# Nanobody mutants against an Acidianus HEPN domain-containing protein

The target was a HEPN domain-containing protein from Acidianus.

Target sequence: MMLIRTSAEIYLEEADEFLNKGDLVDACEKYYKAARESIILLAYKYNIHGDNIEDIVTKLAEILGDNIISYWAGASLLYTARKELDAELIKMYRQDVVELVNLANEKFNS

Starting nanobody (the binder), numbered sequentially like the target: DVQLQASGGGSVQAGGSLRLSCVASQNISDLIMMGWYRQVPGSQRERVALIPPRHIFYAGSVEGRFTISRDNAKNSIYLQMNNLKPEDSAVYYCRAINSNAYWGQGTQVTVSS

In silico complex, binder last:
């Protein structure tokens, strides 16, 4: 079995690089991209379709549990508030992005 | 665009309690984050407590003594401040964040030893 490194993992690494450099807005945007990519991978895995990503997240939660809604909310906060967040707050909400990336990796490789 | 009205400040002796309130002009369920900041003259505003959808934040200096809460039906957040210390004396500001940031007017808290 070949382990496939997901695009979501790559975006997460790039976001971490931006955060470490102090490029906070770029970090937030890339964290959001990692989270969004994770949702897309999960939707593909479970053959889920929706009108928008929030609709897809709702449907995925019915399969994978309500935590996915909470993780998506944290990732969405990073994007929406990206101009107002400092590194401390970004690191706090990064945890939600990591959960989504890990979930996508787990399900995609199983 | 979002108007915030803070109240509940006052003077208390050390060890006392106060409860701050902040009322928003729109449904707070539509705001990503609300919270409290405080400012002592000559210093920058510092974060005291934030109540987003997850991961409630408290500054280390207030953790265990202050509790932030929300009441969506009243479009309000609250800051219960217990075991107050003279170093908690400041002007307290309510803040709300969506794609923009909004500030309320300050309310003075004075804690005497």
């Amino acid at each position: 079995m070949m382990l496939i490194r997901t695009s979501a993992e790559i975006y997460l690494e790039e976001a971490d690089e931006f955060l470490n450099k102090g490029d906070l807005v770029d970090a937030c945007e890339k964290y959001y991209k990692a989270a969004r990519e994770s949702i897309i991978l999960l939707a593909y895995k479970y053959n889920i379709h929706g009108d928008n990503i929030e609709d897809i997240v709702t449907k995925l939660a019915e399969i994978l549990g309500d935590n996915i809604i909470s993780y998506w909310a944290g990732a969405s906060l990073l994007y929406t508030a990206r101009k107002e967040l400092d590194a401390e707050l970004i690191k706090m909400y990064r945890q939600d992005v990591v959960e989504l990336v890990n979930l996508a990796n787990e399900k995609f490789n199983s | 665009d979002v108007q915030l009205q803070a109240s509940g400040g006052g003077s208390v002796q050390a060890g006392g309690s106060l409860r701050l309130s902040c009322v928003a002009s729109q449904n707070i369920s539509d705001l990503i984050m609300m919270g409290w900041y405080r400012q002592v003259p000559g210093s920058q505003r510092e974060r005291v407590a934030l109540i987003p959808p997850r991961h409630i934040f408290y500054a280390g200096s207030v953790e265990g003594r202050f509790t932030i809460s929300r009441d969506n039906a009243k479009n309000s957040i609250y800051l219960q401040m217990n075991n107050l210390k003279p170093e908690d004396s400041a002007v307290y500001y309510c803040r709300a964040i969506n794609s923009n940031a909004y500030w309320g007017q300050g309310t003075q808290v004075t804690v005497s030893s």

All structures and binding effects described here were computed, not measured.

## 1. P53L/N98D

The P53L/N98D mutant was predicted to bind less avidly than the starting design. The binder's Pro53 (CDR2) had only grazed target Leu77, and its Asn98 (CDR3) lay at the edge of target Thr80 and Ala81. The mutant had no reliable pose, and these slight contacts did not explain the decline.

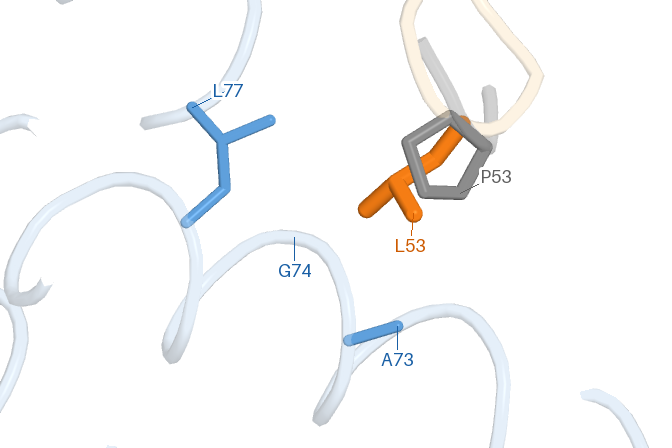
P53L near target Ala73, Gly74 and Leu77, with the old side chain gray, the new one orange and target residues blue. Each close-up shows one of several predicted models, with close polar atoms joined by dashes; a bond that most other predictions lack is treated as absent in the text.

## 2. I32T/S99E

Predicted affinity improved after I32T/S99E. In the binder's CDR1, the smaller, more polar Thr32 rested against target Leu77 and Thr80, as isoleucine had. Glu99 in CDR3, like the serine before it, merely brushed Thr80, while binder Met33 lost its packing with target Tyr93. The contacts offered no clear reason for the gain. Both edits were carried forward.

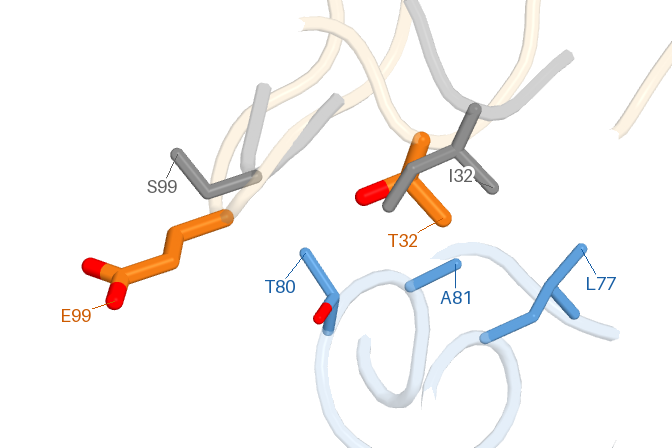
I32T/S99E with target Leu77, Thr80 and Ala81.

## 3. L50R/I97N

In the L50R/I97N variant, the binder's modelled hold was much weaker than in the best design so far. Its Leu50 (CDR2) had packed against target Leu89, and its Ile97 (CDR3) against target Glu84. No dependable pose emerged, possibly because charged and polar groups replaced nonpolar packing surfaces.

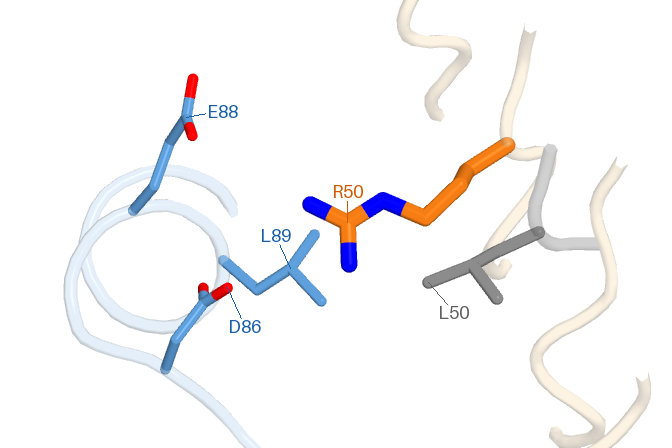
L50R beside target Asp86, Glu88 and Leu89.

## 4. P52W/H55I

Variant P52W/H55I was predicted to be strongly affinity-lowering. In the binder's CDR2, Pro52 had lain against target Tyr93, while His55 had contacted Met92 and hydrogen-bonded with Tyr93 and Asp96. The mutant could not be placed with confidence. Tryptophan may have crowded the site or disturbed the loop shape that proline supported.

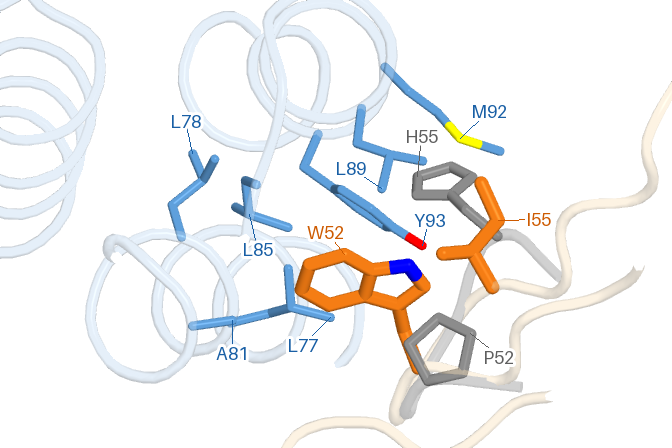
P52W/H55I laid onto the earlier design's pose, with target residues including Leu77, Leu89, Met92 and Tyr93.

## 5. P52A/E99R

The P52A/E99R mutant was expected to bind far less avidly than the best design so far, and its pose was uncertain. Alanine removed the binder's proline ring from target Tyr93, while arginine reversed a charge lying just within reach of target Thr80. Together with the previous mutant, this suggested that proline's shape mattered at position 52, although neither tested it alone.

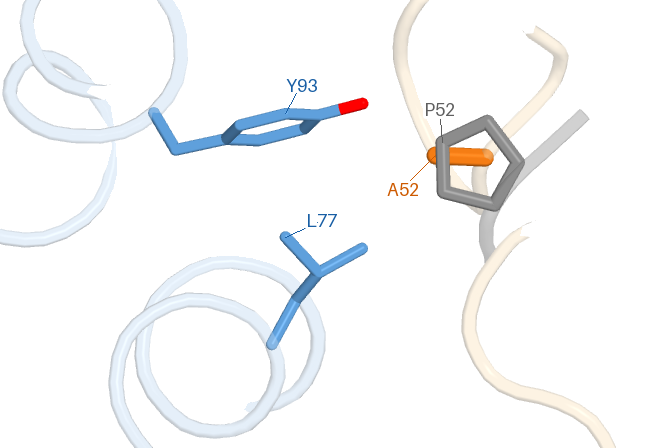
P52A near target Leu77 and Tyr93.

## 6. I97L/A101H

Computed affinity fell sharply after I97L/A101H. The binder's CDR3 residues Ile97 and Ala101 had both packed against target Glu84, and no reliable pose remained. Leucine preserved hydrophobicity but moved the side-chain branch, and histidine added bulk; either could have spoiled a close fit.

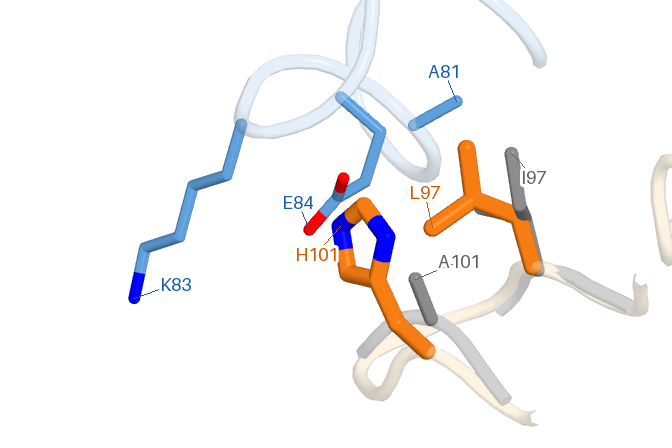
I97L/A101H laid onto the earlier design's pose, beside target Ala81, Lys83 and Glu84.

## 7. L50D/N98R

In the L50D/N98R variant, the binder's predicted hold was much weaker, and no convincing pose was found. Aspartate replaced the leucine that had met target Leu89, and arginine replaced an asparagine at the fringe of target Thr80 and Ala81. Both charges had now fared poorly at binder position 50, consistent with a nonpolar preference, though each came with another edit.

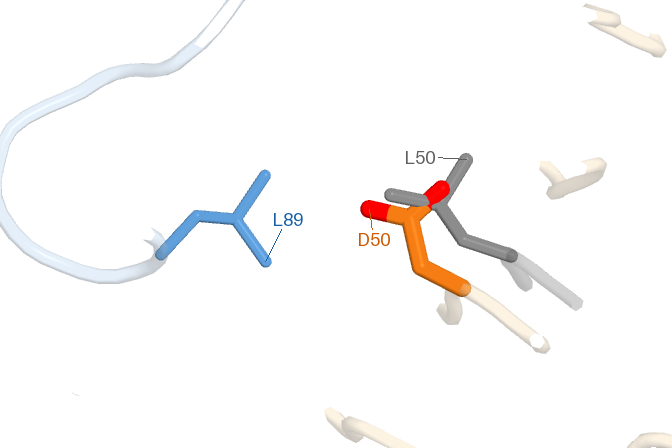
L50D beside target Leu89.

## 8. H55G/I56T

Variant H55G/I56T was predicted to be strongly affinity-enhancing. In the binder's CDR2, Gly55 gave up histidine's hydrogen bonds with target Tyr93 and Asp96 and only skimmed Leu89 and Met92. Thr56 lightly touched Leu89, whereas isoleucine had made no steady contact.

The binder also shifted on the target. Its Met33 moved from target Leu77 to Glu84, framework Tyr37 hydrogen-bonded to Glu84, and framework Arg47 exchanged a salt bridge with target Asp86 for a hydrogen bond to the Glu84 backbone. Binder Thr32 lost its packing with target Thr80. Glycine's small size or flexibility may have allowed this arrangement around Glu84, but its effect could not be separated from threonine's. Both edits were carried forward.

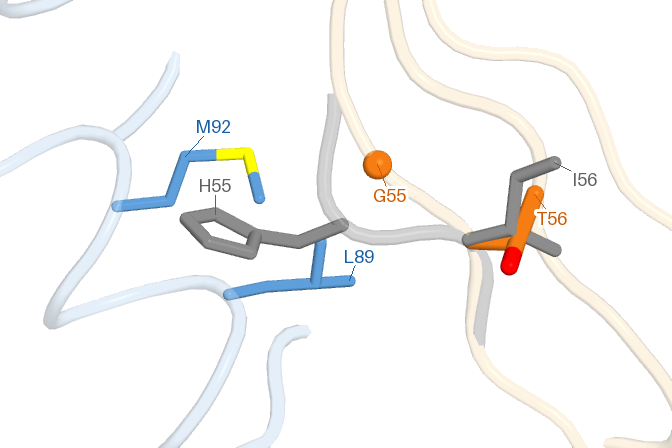
H55G/I56T near target Leu89 and Met92, with the old binder laid onto the new pose.

## 9. R95H/N98S

The R95H/N98S mutant was predicted to bind far less avidly than the best design so far. In the binder's CDR3, Arg95 had formed a salt bridge with target Glu84, whereas the shorter, largely neutral histidine made no steady contact. Ser98 lacked Asn98's backbone hydrogen bond with target Thr80.

The pose shifted again. Binder Met33, Tyr37 and Arg47 lost their contacts with Glu84, and Arg47 instead paired with target Asp86 and Glu88. Those salt bridges apparently could not compensate for dismantling the Glu84 network.

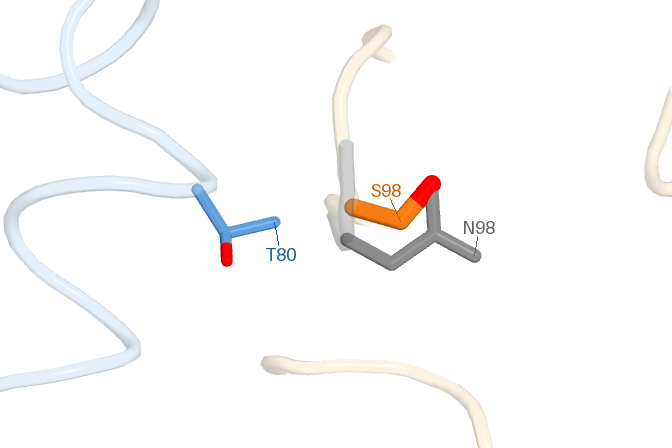
N98S beside target Thr80, with the old binder laid onto the new pose.

## 10. P52L/R54W

Predicted affinity dropped steeply after P52L/R54W, which left no trustworthy pose. The binder's Pro52 had packed against target Leu89 and Tyr93. Its CDR2 neighbour Arg54 had lain against Tyr93, shared a backbone hydrogen bond with it, and formed a salt bridge with target Asp96. Tryptophan could not supply that charge, and leucine may have altered the loop's shape.

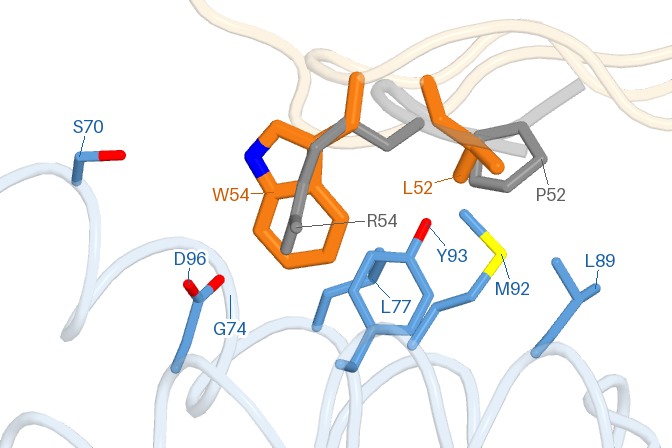
P52L/R54W with target residues including Leu89, Met92, Tyr93 and Asp96.

## 11. F57W/N98K

In the F57W/N98K variant, the binder's computed hold was weaker. Trp57 in CDR2 kept phenylalanine's packing with target Asp86 and also reached Leu89. However, binder Lys98 lacked asparagine's backbone hydrogen bond with target Thr80, and neighbouring Ile97 lost its packing there. Loosening CDR3 may have outweighed the larger aromatic surface.

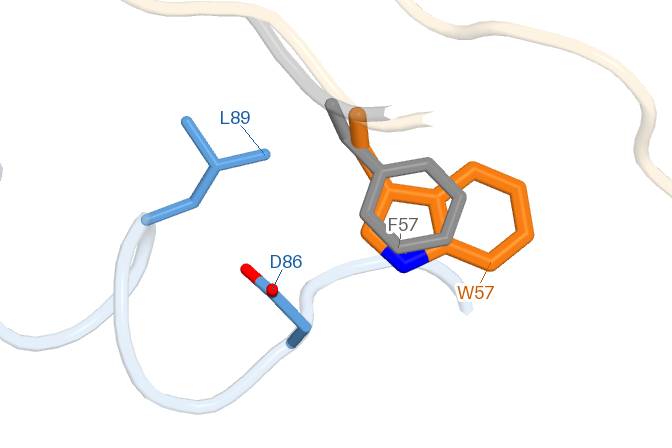
F57W beside target Asp86 and Leu89.

## 12. P53I/I97E

Variant P53I/I97E was classed by prediction as strongly affinity-lowering, and its pose was unresolved. The binder's Pro53 had made only glancing contact with target Leu77 and Tyr93, but its Ile97 had packed against Thr80, Ala81 and Glu84. Glutamate would replace that nonpolar surface with a negative charge beside Glu84, a plausible penalty alongside any effect of losing the proline.

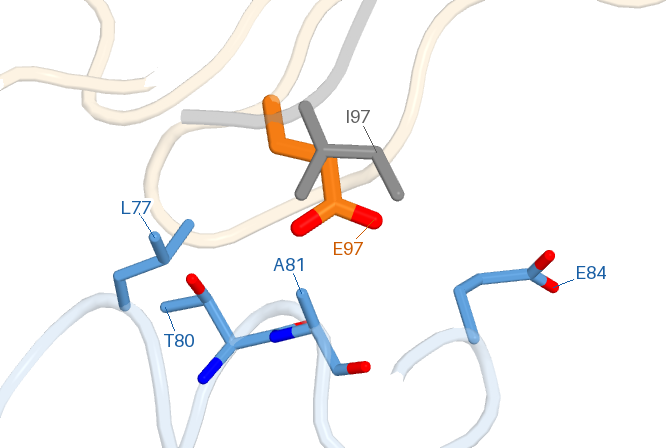
I97E with target Leu77, Thr80, Ala81 and Glu84.

## 13. M33L/F57S

The M33L/F57S mutant was expected to bind more avidly than the best design so far. Leu33 in the binder's CDR1 retained methionine's packing with target Ala81 and Glu84. Ser57 hydrogen-bonded to target Asp86, which phenylalanine had only lain against, and contacted Leu89. A small hydroxyl-bearing side chain plausibly suited this acidic loop residue better than an aromatic ring.

Elsewhere, binder Thr32 regained target Thr80, Leu50 moved from Glu84 to Leu89, and Arg95 added packing against Glu84. Neither edit was tested alone, and both were carried forward.

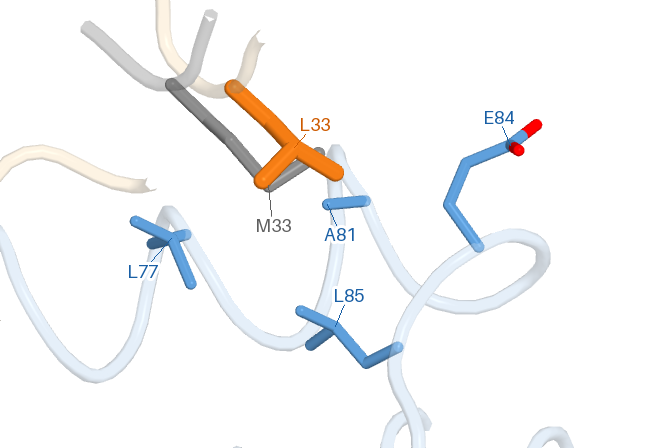
M33L with target Leu77, Ala81, Glu84 and Leu85.

## 14. S57K/I97N

Modelled affinity was greatly reduced after S57K/I97N. The binder's Lys57 replaced serine's hydrogen bond with salt bridges to target Asp86 and Glu88, and still contacted Leu89. Asn97, however, only skimmed target Thr80 and Glu84, against which isoleucine had packed. The lost packing may have outweighed the new charge pairs, though lysine itself could also have been unfavorable.

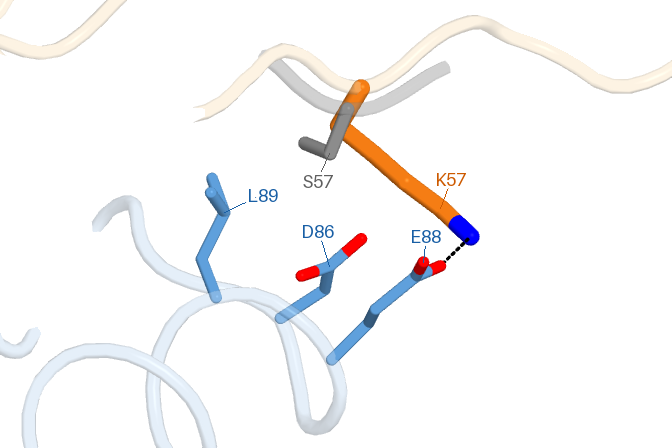
S57K beside target Asp86, Glu88 and Leu89.

## 15. P52G/I97T

In the P52G/I97T variant, the binder's predicted hold was far weaker, with no reliable pose. Glycine removed the ring that had met target Leu89 and Tyr93 and probably loosened CDR2. Threonine kept isoleucine's branching but offered less nonpolar surface to target Thr80 and Glu84.

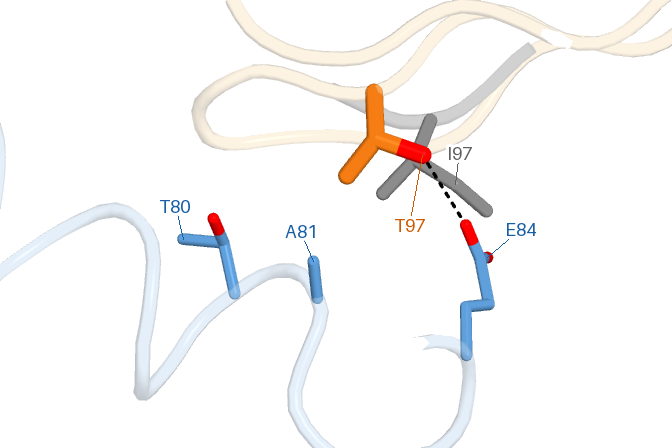
I97T with target Thr80, Ala81 and Glu84.

## 16. P53D/I97F

Variant P53D/I97F was computed to be strongly affinity-lowering. The binder's Asp53 traded proline's packing on target Leu77 for hydrogen bonding with Tyr93. Phe97 contacted target Ala81 and Glu84 but no longer Thr80. Binder Leu33 moved from Ala81 and Glu84 to Leu77, Thr32 lost Thr80, and Tyr37 gained packing with Glu84. The aromatic ring may have displaced CDR1, suggesting that position 97 needed the right shape as well as hydrophobicity.

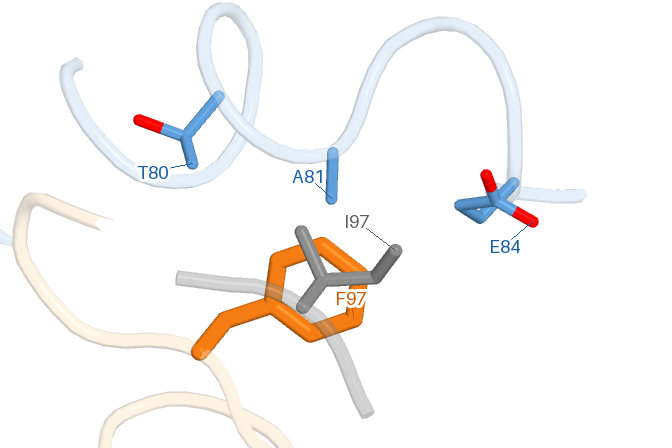
I97F with target Thr80, Ala81 and Glu84.

## 17. L50F/R54K

The L50F/R54K mutant was predicted to bind much less avidly than the best design so far. The binder's Lys54 preserved arginine's interactions with target Tyr93 and Asp96, and Phe50 kept Leu89 while also reaching Glu84. Nearby, binder Arg47 exchanged its hydrogen bond to the Glu84 backbone for a salt bridge with Asp86, Arg95 lost its packing with Glu84, and Leu33 lost Ala81. Phenylalanine may have crowded the Glu84 network, although a cost from lysine could not be excluded.

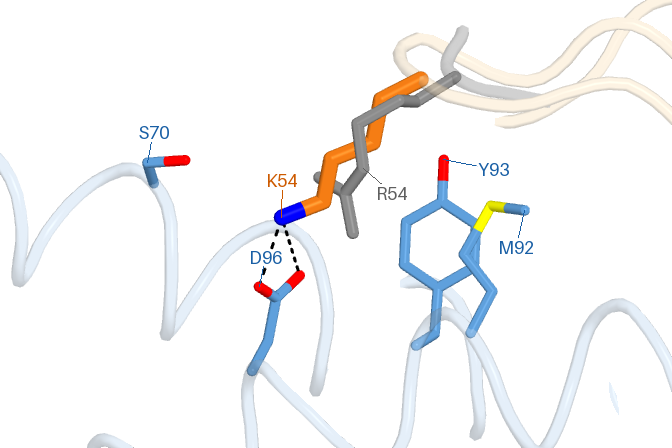
R54K with target Ser70, Met92, Tyr93 and Asp96.

## 18. T32R/G55S

Expected affinity declined markedly after T32R/G55S. The binder's Arg32 only grazed target Ser76, Leu77 and Thr80, losing threonine's snug packing, while Ser55 packed against Met92. The backbone hydrogen bond with target Tyr93 passed from binder Arg54 to Pro53, which lost Leu77, and Leu33 lost Ala81. Arginine may have been too long for its site, or serine may have constrained the CDR2 loop.

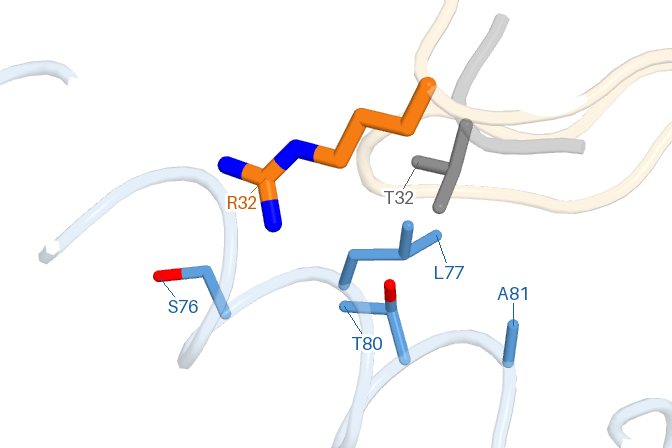
T32R with target Ser76, Leu77, Thr80 and Ala81.

## Final design and target preferences

The best design overall was mutant 13, which carried I32T/M33L/H55G/I56T/F57S/S99E. It was predicted to bind far more strongly than the starting nanobody, with a confidently modelled interface.

Final sequence: DVQLQASGGGSVQAGGSLRLSCVASQNISDLTLMGWYRQVPGSQRERVALIPPRGTSYAGSVEGRFTISRDNAKNSIYLQMNNLKPEDSAVYYCRAINENAYWGQGTQVTVSS

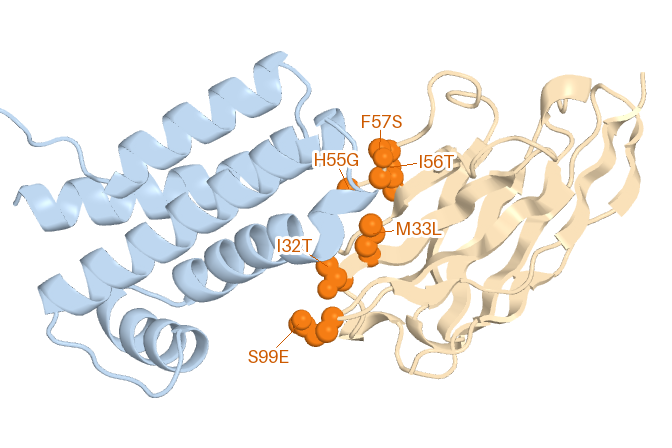
The whole final complex, with the target pale blue, the binder pale orange and side chains that differ from the start shown as orange spheres.

The predictions favored a binder organized around target Glu84, with a salt bridge from Arg95, hydrogen bonds from framework Tyr37 and Arg47, and aliphatic packing from Leu33 and Ile97. Along the same target helix, Leu77, Thr80 and Ala81 were covered by the binder's compact Thr32, Leu33, Pro53 and Ile97. Target Leu89 and Tyr93 suited the nonpolar Leu50 and Pro52, target Asp96 paired with Arg54, and target Asp86 accepted a hydrogen bond from the small, polar Ser57. Glycine at binder position 55, together with Thr56, accompanied the largest predicted gain.

Because edits always came in pairs, preferences at single positions remained inferences. The predictions argued against replacing binder Pro52, Pro53, Arg54, Arg95, Ile97 or Asn98, and against charge or aromatic bulk at position 50. They favored preserving the close fit around target Glu84 over adding salt bridges to Asp86 and Glu88 at its expense.